# Editing a helical minibinder against a SecDF P1 head subdomain protein

The target was a SecDF P1 head subdomain domain-containing protein from Verrucomicrobiota.

Target sequence: MNLLRLRFNYYLFAVLLLTAAGCASGPDRKSRKEESVVQLFMEAEADIGDQTAVIQVVRSVPVPVRIYKRPFLDSSELVDAAVVDVVGGFVVQLQFTAHGALVLEQVSTAHRGSRIAVFGIFPGGRWLAAPVVANRITNGVFVFTPDATREEAERLVRGLNNVAIRLGNKPKPGKTKGTRE

Starting binder, 63 residues: QEEELEELLKAVQEFIDYYLENGKPPSEKTQKKLLKYFIKYMELKKKKRKKKKKKKDKYKYKF

The binder's first helix lay against the target's strand residues Phe119 and Ile121. Its second ran from the target's Pro123–Gly125 loop, across Val37, to the Asp74–Glu77 stretch and a helix bearing Val163, Arg166 and Leu167. Below, edited residues belong to the binder and their contact partners to the target. However plausible they seem, all structures and binding effects here were computed, not measured.

## 1. Gln13Asn

Gln13Asn left predicted binding about unchanged. In the first helix, Gln13 only grazed the target's Arg70, and the shorter asparagine had no lasting partner, so there was probably little to lose. The starting design remained the current lead.

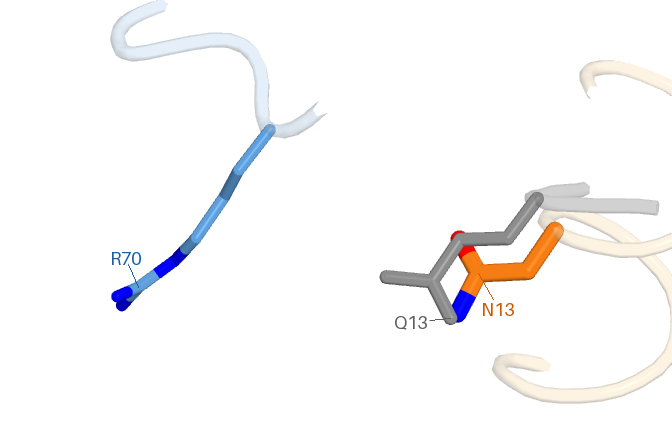
Gln13Asn beside Arg70, with the old side chain gray, the new one orange and the target's residues blue. Throughout, dashed lines are the polar contacts of just the one model drawn; a bond that most other predictions lack is treated as absent in the text.

## 2. Ile16Met

With Ile16Met, the design was expected to be a stronger binder. Isoleucine rested on the target's Phe119, while methionine also reached Gln39. Its longer, flexible chain may have fitted this surface better, although the binder lost its Phe15 packing and its Asp17 salt bridge to the target's Lys69. This became the current lead.

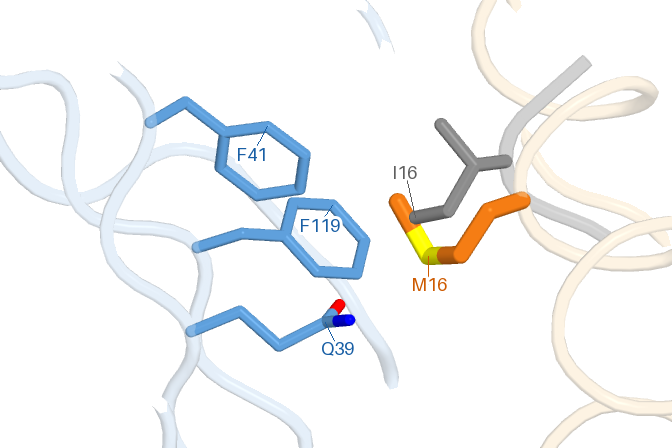
Ile16Met with the target's Gln39, Phe41 and Phe119.

## 3. Leu20Val + Lys32Gln

Leu20Val + Lys32Gln was inferior by the score. Leu20 had packed against the target's Ala53 and Lys69, whereas valine only brushed Ala53 and nearby residues. Gln32 kept lysine's contact with Pro123. Shortening position 20 was the likelier cause, though it was not tested separately.

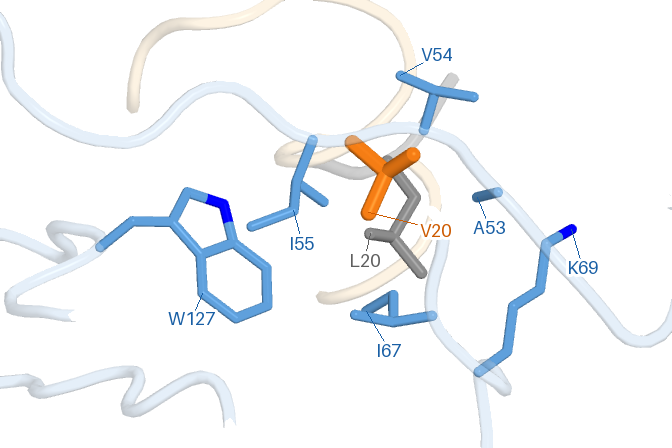
Leu20Val near the target's Ala53, Ile55, Lys69 and Trp127.

## 4. Gln31Trp + Asp57Leu

The predicted effect of Gln31Trp + Asp57Leu was positive. In the second helix, Gln31 had touched the target's Gly124 and hydrogen-bonded to the Gly125 backbone. Tryptophan traded that bond for packing across Phe119, Pro123, Gly124 and Gly125. Glycines leave backbone exposed for a flat ring to cover, which plausibly helped. Position 57 had no stable partner either way, but its contribution could not be excluded. Both edits entered the current lead.

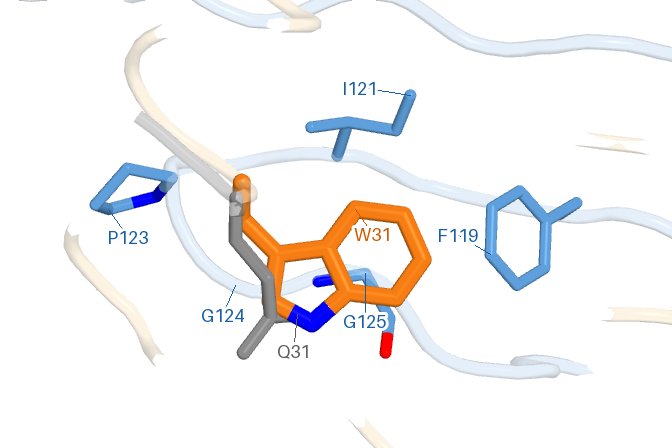
Gln31Trp against the target's Phe119, Ile121 and Pro123–Gly125 loop.

## 5. Ile39Leu + Glu43Val + Arg49Lys + Lys60Asp

By the model, this combination was about as likely to bind as the current lead, which stayed. Leu39 kept the target's Glu35 and Val163 but lost Arg166. Val43 kept Leu167 but gave up the Arg166 salt bridge, and Lys49 weakened the Glu77 bridge to a glancing contact. Position 60 remained uninvolved. A new bridge from the binder's Lys36 to the target's Glu35 may have compensated.

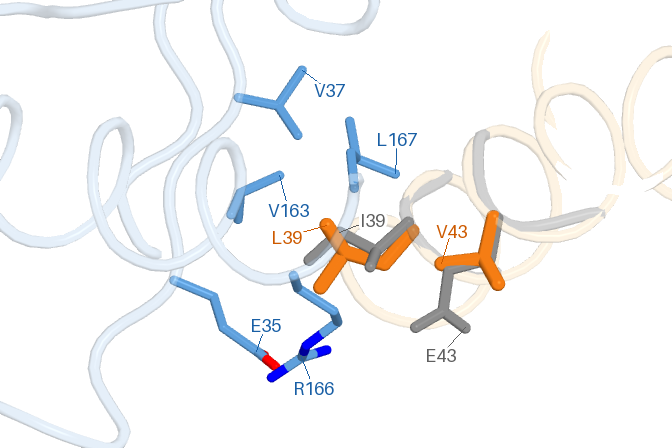
Ile39Leu + Glu43Val near the target's Glu35, Val163, Arg166 and Leu167, with the old binder overlaid on the new pose.

## 6. Lys32Ser

Lys32Ser was expected to hurt. Lysine had packed on the target's Pro123, which serine scarcely reached. Since glutamine had preserved that contact in design 3, side-chain length probably mattered more to the packing than charge.

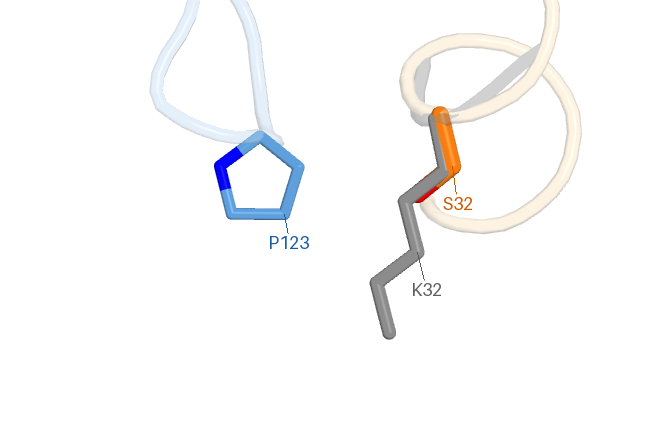
Lys32Ser beside the target's Pro123.

## 7. Glu43Val

Glu43Val alone had a roughly neutral predicted effect and was not retained. Valine still met the target's Leu167 but lost both the packing and the salt bridge with Arg166. The bridge appeared dispensable in this setting, perhaps because water competes with exposed charge pairs.

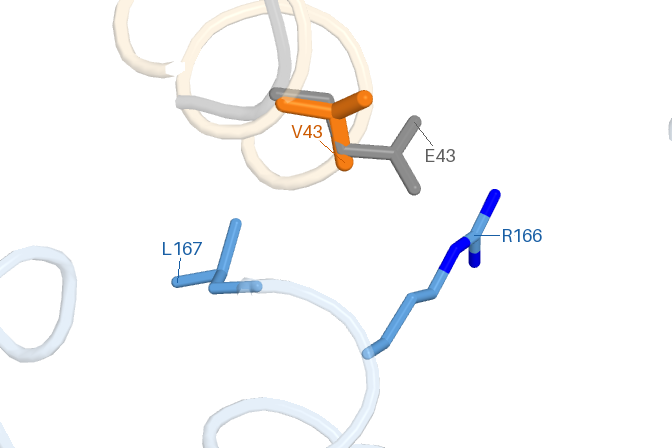
Glu43Val with the target's Arg166 and Leu167, the old binder overlaid on the new pose.

## 8. Phe38Asn

Phe38Asn made the design less likely to bind, by the model. The ring had covered the target's Val37, Gln39 and Asp74, while asparagine offered only a hydrogen bond to Gln39. That bond apparently did not repay the lost packing.

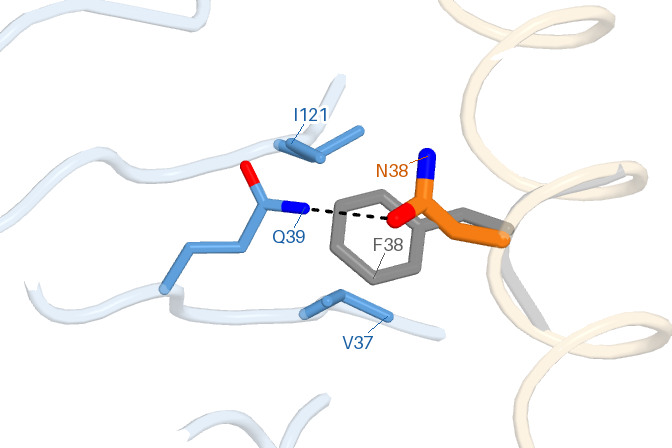
Phe38Asn near the target's Val37, Gln39 and Ile121, with the old binder overlaid on the new pose.

## 9. Trp31Asn + Lys46Tyr

Trp31Asn + Lys46Tyr was expected to give a weaker binder. Of tryptophan's broad footprint on the target, asparagine retained only Gly124. Lys46 had packed on Leu167 and hydrogen-bonded to Asn169, both of which tyrosine merely skimmed. Either loss could have been responsible.

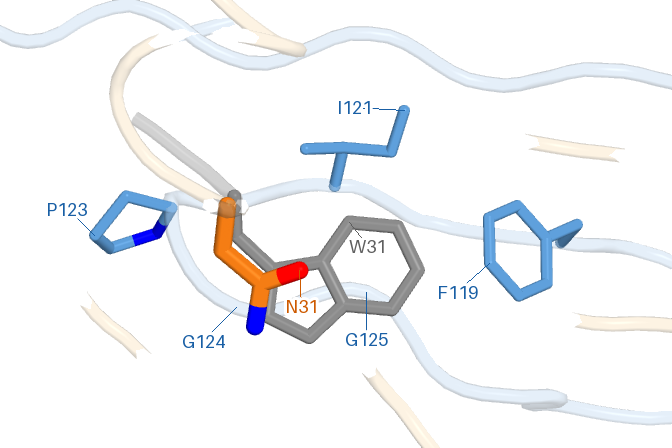
Trp31Asn at the target's Phe119, Ile121 and Pro123–Gly125 loop.

## 10. Phe38Asn + Glu43Val

For Phe38Asn + Glu43Val, the predicted effect was negative. Asn38 made only faint contact with the target's Gln39 and Ile121, and Val43 again kept Leu167 without Arg166. Designs 7 and 8 pointed to the missing ring as the main cost.

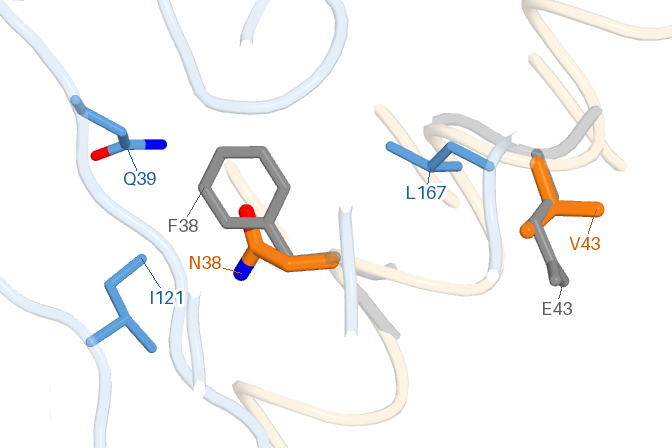
Phe38Asn + Glu43Val near the target's Gln39, Ile121 and Leu167, with the old binder overlaid on the new pose.

## 11. Phe38Asn + Met42Phe

Phe38Asn + Met42Phe was about level by the score, leaving the current lead in place. Asn38 touched the target's Val37 and hydrogen-bonded to Gln39. Phe42 kept methionine's contacts with Ser75, Ser76 and Leu167 and added Val37 and Asp74. Comparison with design 8 suggested that this ring, one helical turn along, made up for the one removed.

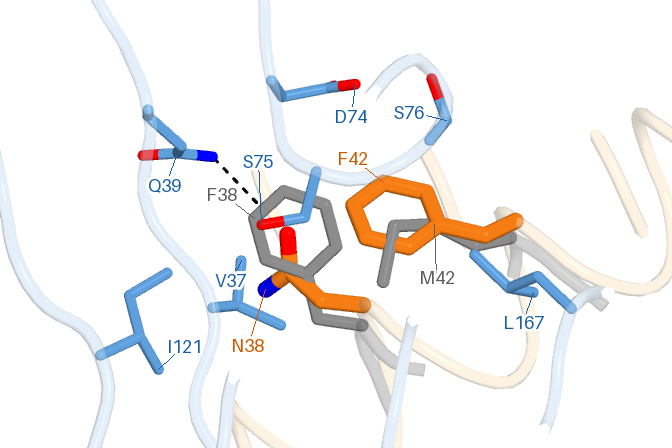
Phe38Asn + Met42Phe around the target's Val37, Gln39, Asp74–Ser76 and Leu167.

## 12. Asp17Ile + Glu43Trp

The model rated Asp17Ile + Glu43Trp less likely to bind. Ile17 packed on the target's Lys69 but could not replace aspartate's salt bridge to Arg70. Trp43 met Leu167 and lost Arg166. Because valine had been tolerated at 43, the lost Arg70 bridge or tryptophan's bulk were the likelier causes.

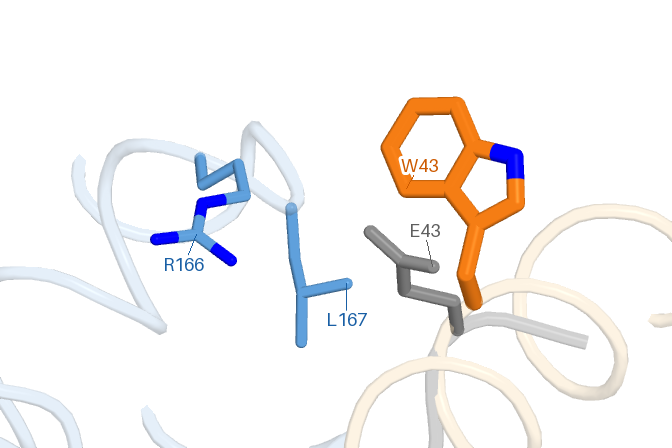
Glu43Trp by the target's Arg166 and Leu167, with the old binder overlaid on the new pose.

## 13. Met16Leu + Asp17Asn + Glu28Asp + Phe38Glu

Together, these edits were expected to hurt. Leu16 still met the target's Phe119, and Asp28 still met Pro123. Asn17 exchanged the Arg70 salt bridge for packing and a hydrogen bond with Trp127. Glu38 hydrogen-bonded to Gln39 and touched Ile121, but left Val37 and Asp74. The binder also shifted on the target, so no single edit could be blamed.

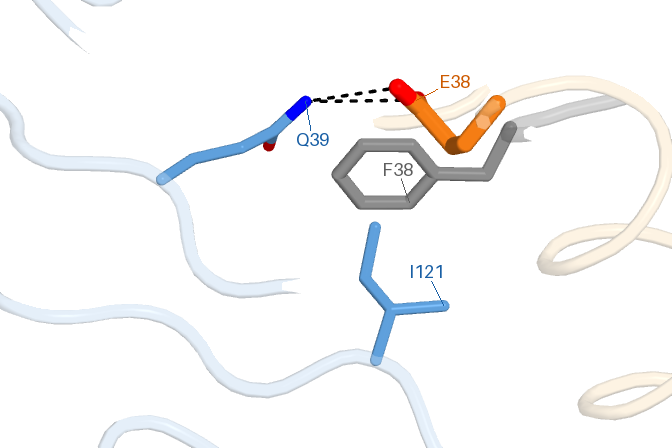
Phe38Glu near the target's Gln39 and Ile121, with the old binder overlaid on the new pose.

## 14. Leu34Met + Phe38Asn + Met42Phe + Lys52Met

This design was superior by the score and became the current lead. As in design 11, Asn38 hydrogen-bonded to the target's Gln39, and Phe42 extended over Val37 and Asp74. The binder's Phe15 also regained the target's Phe119. Only the two new methionines distinguished it from design 11, yet Met34 touched Ile121 less than leucine had, and position 52 had no regular partner. Their own contacts did not explain the gain.

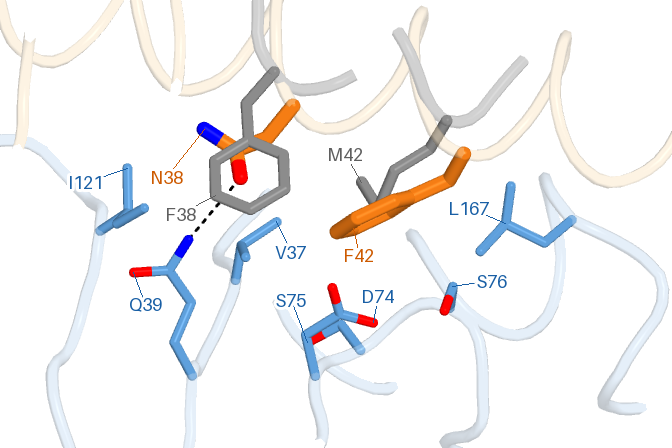
Phe38Asn + Met42Phe with the target's Val37, Gln39, Asp74–Ser76, Ile121 and Leu167.

## 15. Met16Gln + Leu20Asn + Glu21Lys + Lys46Ala

These edits were expected to yield a much weaker binder. Gln16 kept the target's Phe119 and hydrogen-bonded to Gln39, but lost Phe41 and Trp127. Asn20 traded packing on Ala53 and Lys69 for a hydrogen bond to Trp127. Lys21 lost a marginal Lys69 contact, and Ala46 lost the hydrogen bonds to Asn169 and the Leu167 backbone. The binder shifted, and its new polar contacts apparently could not cover the combined losses.

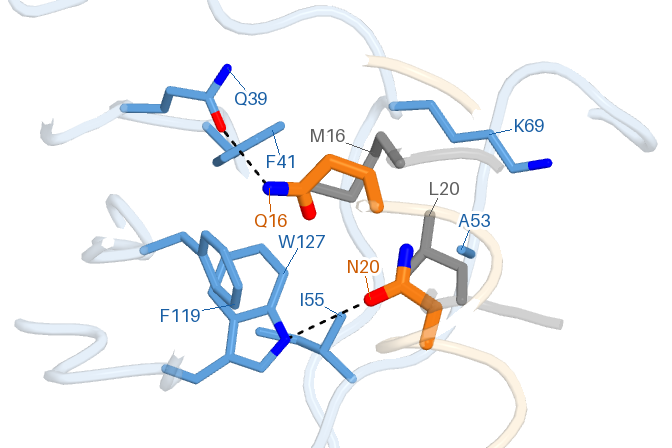
Met16Gln + Leu20Asn among the target's Gln39, Phe41, Ala53, Lys69, Phe119 and Trp127.

## 16. Ile39Leu + Glu43Val

The predicted effect of Ile39Leu + Glu43Val was strongly negative. Leu39 held the target's Val163 but lost Glu35 and Arg166. Val43 gave up the Arg166 salt bridge and hardly reached Leu167. Both edits had been tolerated within design 5, so their cost seemed to depend on the surrounding sequence.

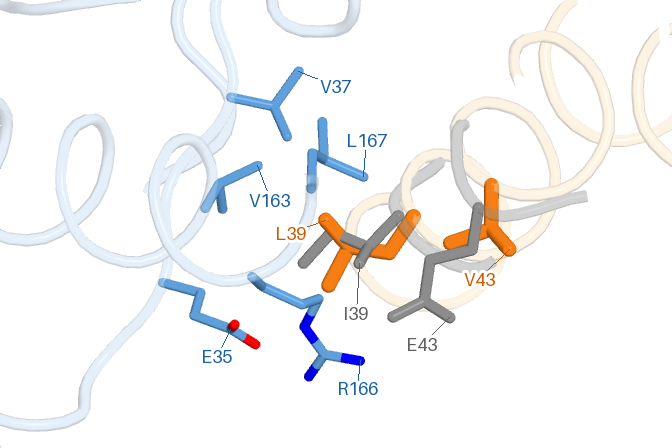
Ile39Leu + Glu43Val near the target's Glu35, Val163, Arg166 and Leu167.

## What the target wants from a binder

Design 14 was the best overall, with a confidently modelled interface and far better predicted binding than the start. It carried Ile16Met + Gln31Trp + Leu34Met + Phe38Asn + Met42Phe + Lys52Met + Asp57Leu.

Final binder: QEEELEELLKAVQEFMDYYLENGKPPSEKTWKKMLKYNIKYFELKKKKRKKMKKKKLKYKYKF

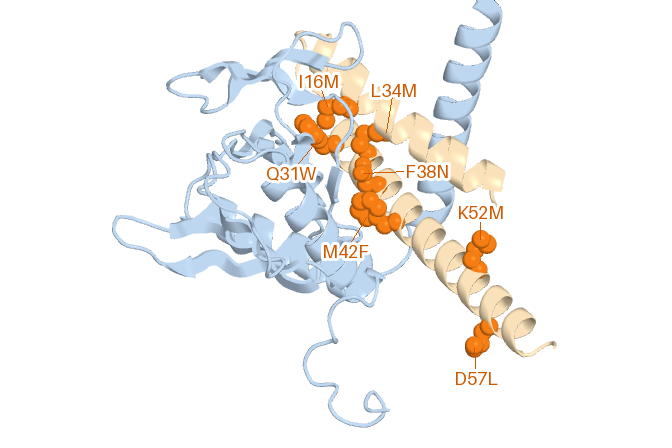
The final complex, with the target pale blue, the binder pale orange and side chains differing from the start as orange spheres.

The predictions favored broad nonpolar packing: binder Met16 on the target's Phe41, Phe119 and Trp127, Leu20 on Ala53, and Trp31 across the Pro123–Gly125 loop. They also favored a long side chain at 32 to reach Pro123 and an aromatic ring at 38 or 42 over Val37 and Asp74.

Around that core, the best model paired binder Asp17 with the target's Arg70, Lys46 with Asn169, and Ile39 and Glu43 with Arg166, though support for these came from combined edits. The predictions argued against shortening the packing residues, making position 38 polar without a ring at 42, and assuming that an edit tolerated in one sequence would be tolerated in another.